# Reading a nanobody interface on signal peptidase I

The starting design was a 117-residue nanobody (VHH) modelled against signal peptidase I from Enterococcus, an enzyme that cuts signal peptides from exported proteins.

Target sequence: MKQNNLNQQTADLGKEQAVDSKFASTPESKKKKVKKRLILILAFLGLATLGFFHTRYIIHPVSGSSMEPTIHDGAQVVIEKTQKVQRYSVVAFSVSKEPGMFVKRIVGIPGDSILVQKQTLILDLGGKGTFQSTLRLELSESIAAELAGKTRIPPNCYFMLGDNTDVSQDSRRFGYVKKTQIEGVLKSIFP

Starting nanobody: QVQLQESGGGLVQPGGSLRLSCAASGSFLESDVVGWYRQAPGKQREPVAISFPRGFTAYAEPVKGRFTISRDNAQNKVYLQMNSLKPEDTAVYYCWLESALENTLSWGQGTQVTVSS

Computed backbone of the complex, before any changes:
Amino acid sequence: MKQNNLNQQTADLGKEQAVDSKFASTPESKKKKVKKRLILILAFLGLATLGFFHTRYIIHPVSGSSMEPTIHDGAQVVIEKTQKVQRYSVVAFSVSKEPGMFVKRIVGIPGDSILVQKQTLILDLGGKGTFQSTLRLELSESIAAELAGKTRIPPNCYFMLGDNTDVSQDSRRFGYVKKTQIEGVLKSIFP
Amino acid sequence: QVQLQESGGGLVQPGGSLRLSCAASGSFLESDVVGWYRQAPGKQREPVAISFPRGFTAYAEPVKGRFTISRDNAQNKVYLQMNSLKPEDTAVYYCWLESALENTLSWGQGTQVTVSS
Repeated sequence: MKQNNLNQQTADLGKEQAVDSKFASTPESKKKKVKKRLILILAFLGLATLGFFHTRYIIHPVSGSSMEPTIHDGAQVVIEKTQKVQRYSVVAFSVSKEPGMFVKRIVGIPGDSILVQKQTLILDLGGKGTFQSTLRLELSESIAAELAGKTRIPPNCYFMLGDNTDVSQDSRRFGYVKKTQIEGVLKSIFP
Repeated sequence: QVQLQESGGGLVQPGGSLRLSCAASGSFLESDVVGWYRQAPGKQREPVAISFPRGFTAYAEPVKGRFTISRDNAQNKVYLQMNSLKPEDTAVYYCWLESALENTLSWGQGTQVTVSS
């Protein structure tokens, strides 16, 4: 005996209870109303999740072999939007006057000790100026001239190197990448 | 998080050899930069050998020609073959890994190498 006496009880209590009687709709109508609110809440949470992902990540194809074997030509990369980087991070960045996004590895960070001998950059891997462990890189003539006489990587400047060093166009050819040019760090690779 | 464990340290006479091994709890990726640092008593930790992707390596000048870094990504191990050891090579040797995909640096606990007659 499912009588809507609950709805009638609330309806009989004056004006304020008349407002309450509108809430005493049939149980099936209440179930539909709750179901619609749950669907809207789930839709909102879904849209919020997609919006959050769009603010944190970039998905971008990689063209070329400069990061082989780490990233194959035609692979898709997921880049986490951050400027929180460290030595040897794989980062995405832009270079002025070049279309698209570059992906390379940081091998020199701000404050690292360097020497340039003719066209050879000698990067101190300890970063402390001892040159006990060094990475030796051949620079373009223009970058060698630009870095000649410098002893440290400037603030907010990074030296980029492709993992496939024989074919990569990187800081050996276009110089330092500023922190503001860094779009983010590599998070995932597929296929 | 990758955990690293070194082994193969010990006491050896000058001119001797040791092979250090570093086992990882997770997979080494070809994308990872791996290597060895050392810290002698009273000195700062310094790089010894670094293995980059595509087999590109860098060595400290005092160890060039005597030490060889290698890695076995299938077994998740990194090795340091140390030949013609000198008393100056006495240090705690640390394995490390920079994970490109996690953007994190991991260190091992260290293994003592002592070169003494």

Residues are numbered sequentially along each chain, not by an antibody scheme. Nothing was measured experimentally: all structures and binding effects are computational predictions.

All three CDR loops touched the target. In CDR1, Ser31 hydrogen-bonded through its backbone to target Arg105, and Val33 lay against target Tyr88 and Arg105. From CDR2, Phe52 also met that tyrosine, while Pro53 and Arg54 reached neighbouring target loops. CDR3 set Trp96 and Glu98 against the same tyrosine, Leu101 along a target strand, and Asn103 among polar groups. The framework contributed too, with Pro47 and Glu61 meeting the target near Ser133 and Gln132.

Each mutant was made from, and compared with, the best design so far, called the incumbent.

## 1. Pro53Gln

Predicted affinity fell sharply with Pro53Gln in CDR2. The proline had rested against target Arg105 and Asp163, but the mutant could not be placed reliably. Glutamine is longer and more flexible, and may have lost both the compact fit and proline's restraint on the loop.

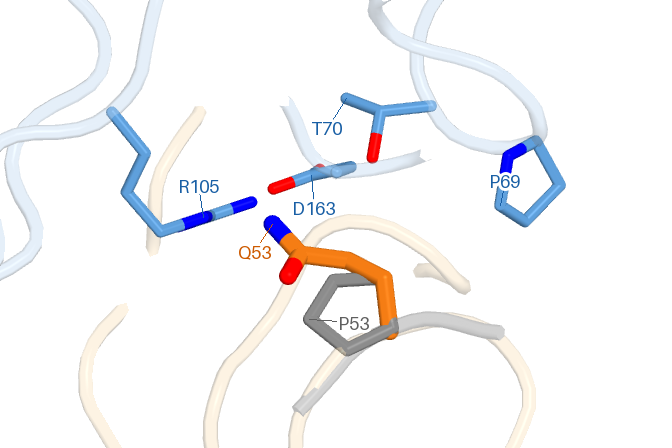
Pro53Gln overlaid on the incumbent's pose near target Pro69, Thr70, Arg105 and Asp163, with the old side chain gray, the new one orange and target residues blue. Only one of the repeated predictions is pictured each time, with dashes for its possible hydrogen bonds; the text follows the consensus of the predictions, so the two can differ.

## 2. Arg54Gly

Arg54Gly, also in CDR2, produced a large rise in predicted affinity and became the incumbent. Arginine had packed on target Pro69, hydrogen-bonded to Asn164 and formed a salt bridge with Asp166; glycine only grazed Glu68, Pro69 and Asp163. Elsewhere, binder Phe56 gained contact with target Leu161 and Thr165, while binder Asn103 lost its hold on target Lys84 and Val185.

The lost bonds cannot explain a gain. Perhaps removing a bulky side chain, or allowing glycine's wider range of backbone angles, let the loop settle better.

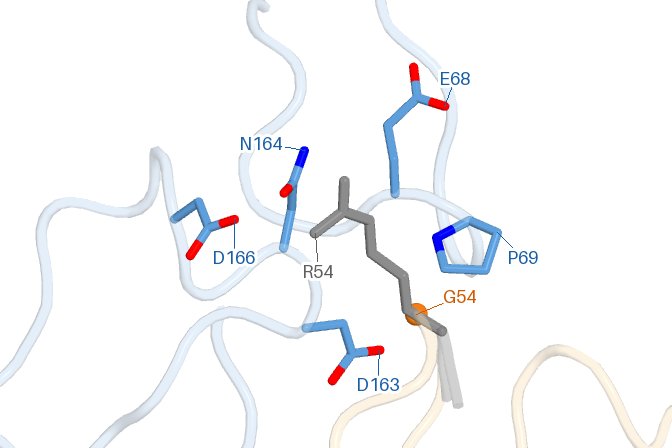
Arg54Gly with target Glu68, Pro69, Asp163, Asn164 and Asp166.

## 3. Ala58Val

With Ala58Val in CDR2, predicted affinity rose again, and the edit was kept. Alanine had scarcely reached target Leu125, Thr134 and Leu135, whereas valine packed against Leu125, plausibly filling a hydrophobic gap. Binder Asn103 recovered its hydrogen bond to the target's Lys84 backbone, although binder Phe56 lost contact with target Leu161.

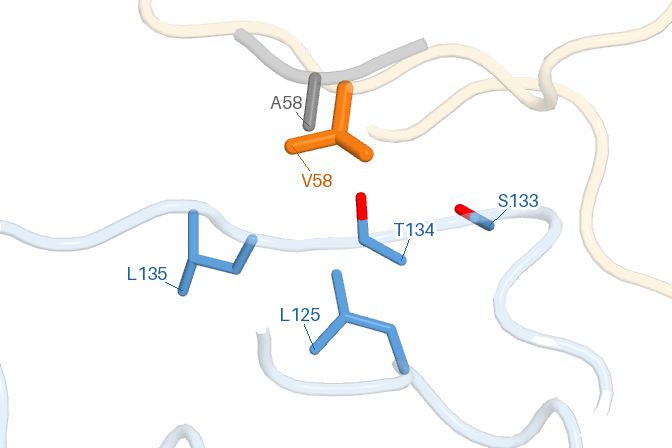
Ala58Val with target Leu125, Ser133, Thr134 and Leu135.

## 4. Val33Glu

The CDR1 edit Val33Glu sent predicted affinity steeply down. Valine had nestled against target Tyr88 and Arg105, and the glutamate mutant had no dependable binding mode. A nearby arginine might seem to invite an acid, but burying a charge is costly unless the pairing geometry is good.

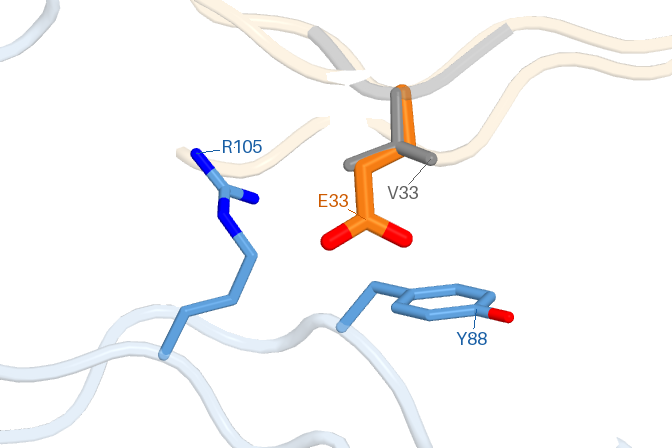
Val33Glu overlaid on the incumbent's pose, with target Tyr88 and Arg105.

## 5. Ala100Ser

A large fall in predicted affinity followed Ala100Ser in CDR3. Alanine had made only glancing contact with target Val90, Arg105 and Leu186, yet with serine the complex became uncertain. Such light contacts do not explain the size of the loss, though a hydroxyl may be unwelcome in these partly nonpolar surroundings.

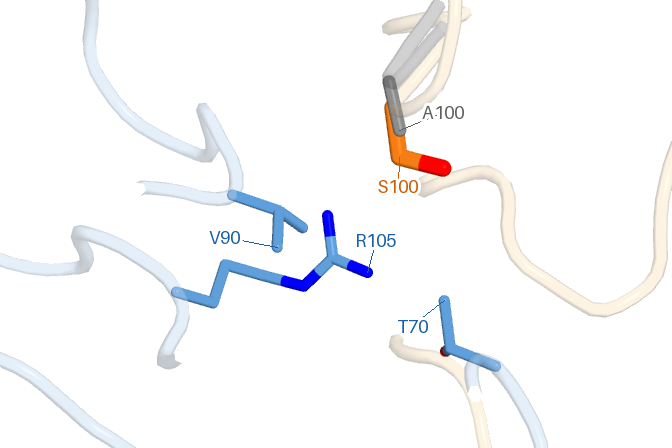
Ala100Ser with target Thr70, Val90 and Arg105.

## 6. Leu101Thr

Leu101Thr, at the next CDR3 position, lowered predicted affinity greatly. Leucine had lain across target Leu186, Ser188 and Ile189; the mutant yielded no trustworthy pose. Shorter and more polar, threonine was probably a poor cover for this largely hydrophobic strand surface.

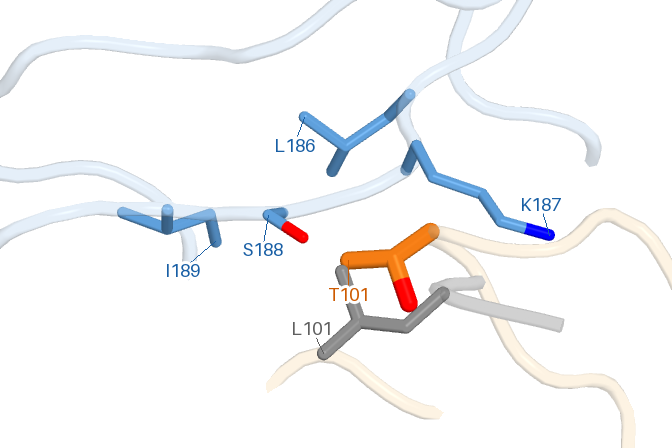
Leu101Thr overlaid on the incumbent's pose, with target Leu186, Lys187, Ser188 and Ile189.

## 7. Phe52Tyr

Predicted affinity dropped heavily for Phe52Tyr in CDR2. The new ring kept phenylalanine's packing on target Tyr88 and even added a hydrogen bond to it, so the contacts do not account for the result. Stripping water from the hydroxyl may have cost more than that bond returned.

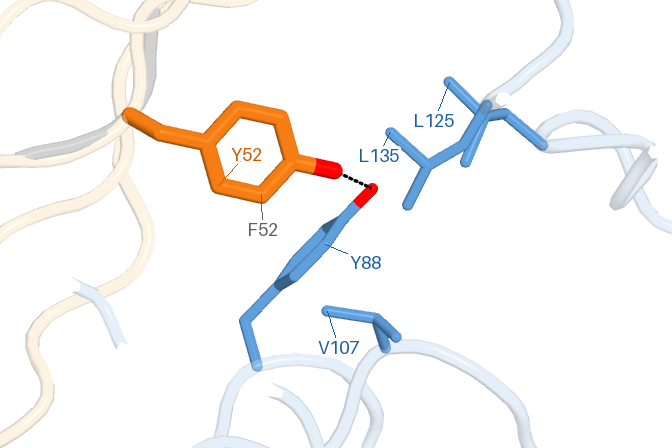
Phe52Tyr with target Tyr88, Val107, Leu125 and Leu135.

## 8. Leu101Val

Shortening the CDR3 leucine through Leu101Val caused a large fall in predicted affinity. Leucine's packing on target Leu186, Ser188 and Ile189 gave way to faint contact with Leu186 and Lys187. Valine is also nonpolar, which suggests that reach and shape mattered as well as hydrophobicity.

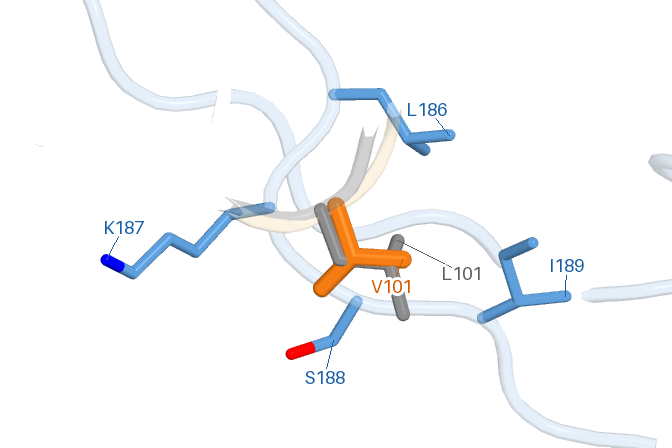
Leu101Val with target Leu186, Lys187, Ser188 and Ile189.

## 9. Val33Pro

Val33Pro left predicted affinity far below the incumbent's. No reliable arrangement replaced valine's fit against target Tyr88 and Arg105. Proline is similar in size, but it removes a backbone NH and restricts the chain, which could have distorted CDR1.

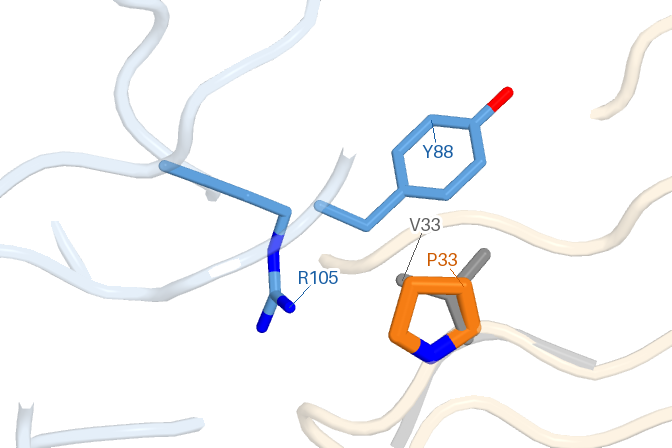
Val33Pro overlaid on the incumbent's pose, with target Tyr88 and Arg105.

## 10. Pro53Leu

For Pro53Leu, predicted affinity fell a long way. The incumbent's proline now touched target Pro69 as well as Arg105 and Asp163, while the mutant's placement was unresolved. Nonpolar leucine fared poorly just as glutamine had, pointing to size or backbone shape more than polarity.

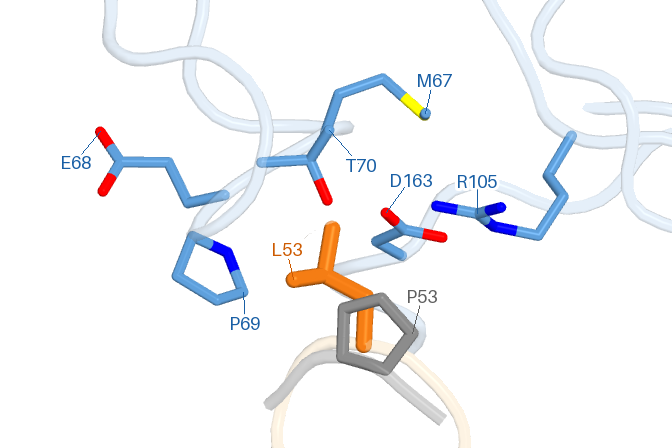
Pro53Leu overlaid on the incumbent's pose, with target Met67, Glu68, Pro69, Thr70, Arg105 and Asp163.

## 11. Pro53Tyr

Pro53Tyr likewise brought a steep fall in predicted affinity. With an aromatic ring replacing the proline that met target Pro69, Arg105 and Asp163, no convincing complex emerged. Every replacement tried here was larger and freed the backbone, so crowding and loop flexibility could not be told apart.

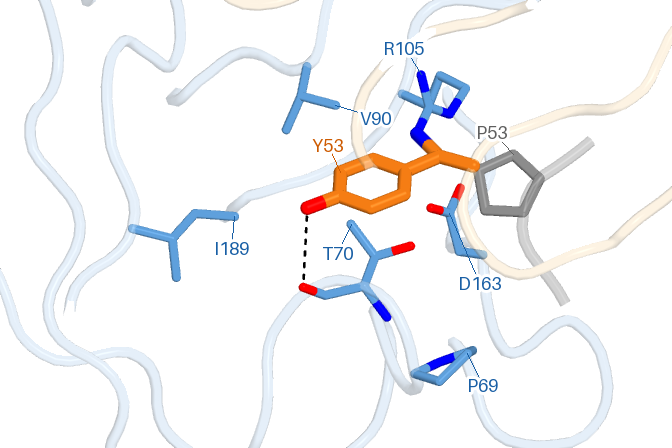
Pro53Tyr with target Pro69, Thr70, Val90, Arg105, Asp163 and Ile189.

## 12. Leu101Tyr

Enlarging the CDR3 leucine with Leu101Tyr reduced predicted affinity severely. Tyrosine still packed on target Ile189, but no longer on Leu186 or Ser188, and binder Ser31 lost its packing on target Thr70. The broad ring may have fitted badly enough to shift the nanobody.

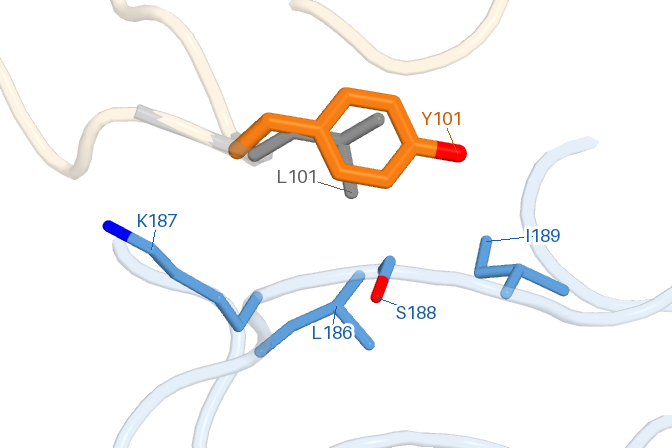
Leu101Tyr with target Leu186, Lys187, Ser188 and Ile189.

## 13. Val33Asn

Predicted affinity fell substantially with Val33Asn. Valine's contacts with target Tyr88 and Arg105 were replaced by an uncertain docking. Together with glutamate and proline, this neutral amide suggested that the position needed a compact, nonpolar side chain on an ordinary backbone.

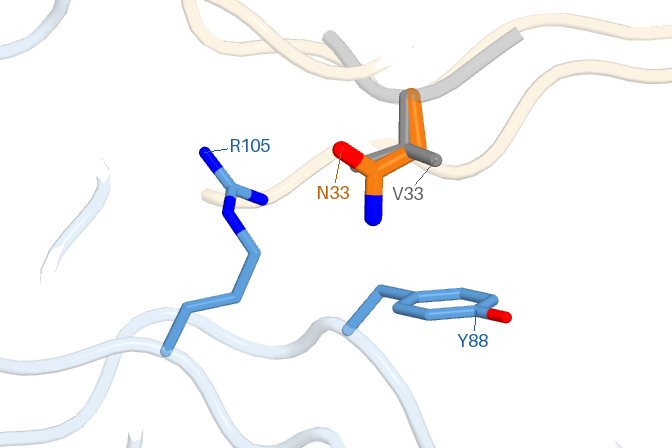
Val33Asn overlaid on the incumbent's pose, with target Tyr88 and Arg105.

## 14. Asn103Asp

The CDR3 edit Asn103Asp made predicted affinity plunge. Asparagine had hydrogen-bonded to target Ser89 and the Lys84 backbone, bonded to Gln86 through its own backbone, and packed on Val185. The mutant could not be positioned with confidence. Aspartate keeps the shape but swaps a hydrogen-bond donor for a negative charge, which probably disrupted this network.

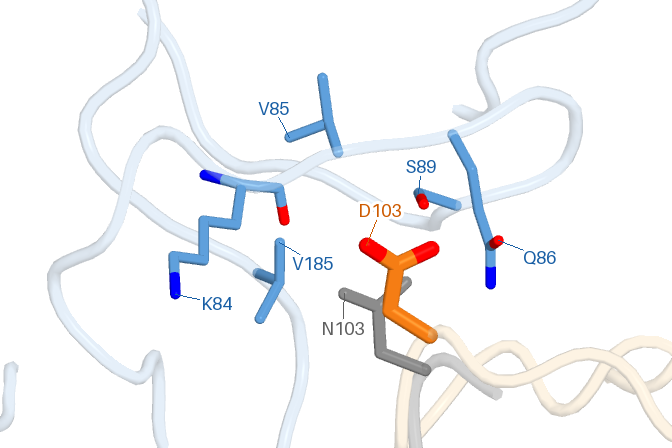
Asn103Asp overlaid on the incumbent's pose, with target Lys84, Val85, Gln86, Ser89 and Val185.

## 15. Leu101His

Leu101His led to a major fall in predicted affinity. The mutant lacked a credible pose, so nothing could be said about its new contacts. Histidine's flat, polar ring presumably could not reproduce leucine's fit on target Leu186, Ser188 and Ile189.

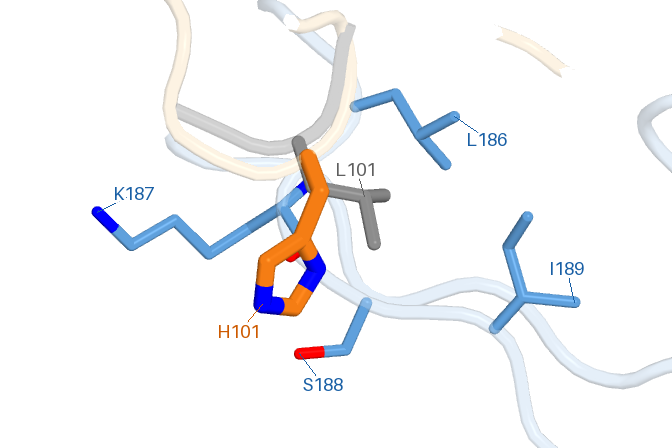
Leu101His overlaid on the incumbent's pose, with target Leu186, Lys187, Ser188 and Ile189.

## 16. Leu101Gln

With Leu101Gln, predicted affinity again fell sharply, and the binding mode was undetermined. Glutamine has the length to reach the target strand around Leu186 and Ile189, but ends in a polar amide. Taken together, the substitutions implied that leucine's shape and nonpolar character both counted.

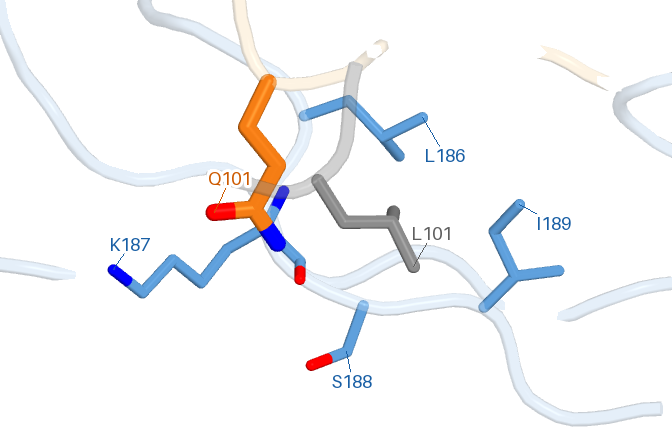
Leu101Gln overlaid on the incumbent's pose, with target Leu186, Lys187, Ser188 and Ile189.

## 17. Phe56Leu

Predicted affinity rose with Phe56Leu in CDR2, making this mutant the incumbent. Leucine preserved phenylalanine's packing on target Leu135, and binder Ile50 came back into contact with target Leu125. The smaller side chain may have let CDR2 sit closer against this hydrophobic patch.

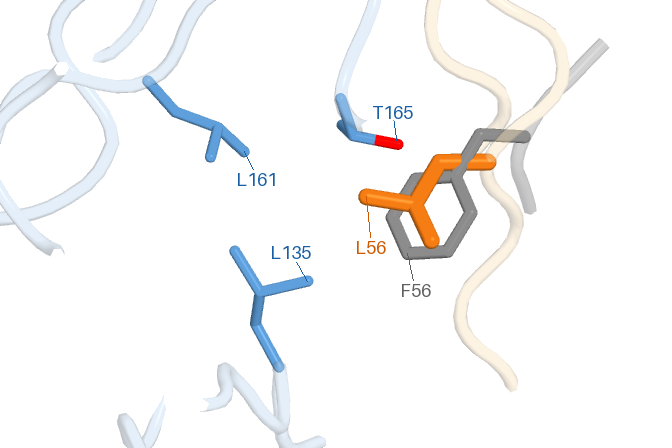
Phe56Leu with target Leu135, Leu161 and Thr165.

## 18. Glu98Phe

Glu98Phe in CDR3 left predicted affinity essentially unchanged, and the edit was not kept. Phenylalanine gave up glutamate's hydrogen bond to target Gln86, retained packing on Gln86 and Tyr88, and also reached Ser89. Binder Glu30 gained contact with target Pro69, while binder Pro47 lost it with target Gly126. These gains and losses apparently balanced.

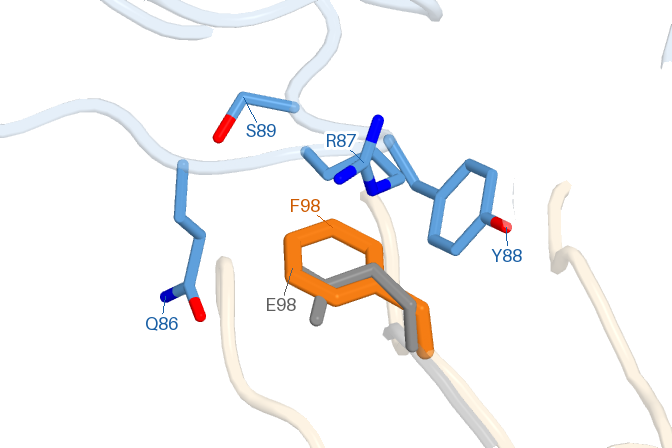
Glu98Phe with target Gln86, Arg87, Tyr88 and Ser89.

## The resulting design

The best design was mutant 17, carrying Arg54Gly + Phe56Leu + Ala58Val, all in CDR2. Its predicted affinity was far above that of the start, and its interface was modelled with confidence.

Final nanobody: QVQLQESGGGLVQPGGSLRLSCAASGSFLESDVVGWYRQAPGKQREPVAISFPGGLTVYAEPVKGRFTISRDNAQNKVYLQMNSLKPEDTAVYYCWLESALENTLSWGQGTQVTVSS

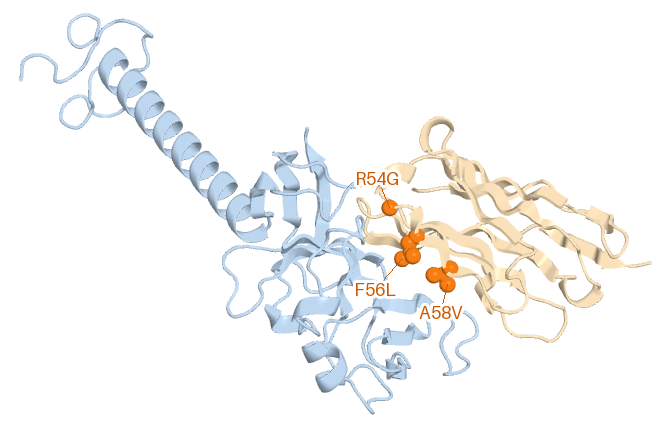
The whole final complex, with the target pale blue, the binder pale orange and side chains that differ from the start as orange spheres.

## What this target wants from a binder

The predictions favored close, mostly nonpolar packing around target Tyr88 and Arg105, supplied by binder Val33, Phe52 and Pro53 alongside the untested Trp96. They also favored leucine at binder position 101, spanning target Leu186, Ser188 and Ile189, and a neutral amide at 103 to hydrogen-bond with target Ser89 and the Lys84 backbone. Position 98 accepted either glutamate or phenylalanine.

The room for improvement lay in CDR2. There the models preferred glycine to arginine at 54, and medium-sized aliphatic side chains at 56 and 58, facing target Leu135 and Leu125.

The predictions argued against polar residues or proline at 33, larger residues at 53, an added hydroxyl at 52 or 100, an acid at 103, and shorter, polar or aromatic replacements at 101. Overall, they appeared to favor a well-fitted shape over extra hydrogen bonds or salt bridges.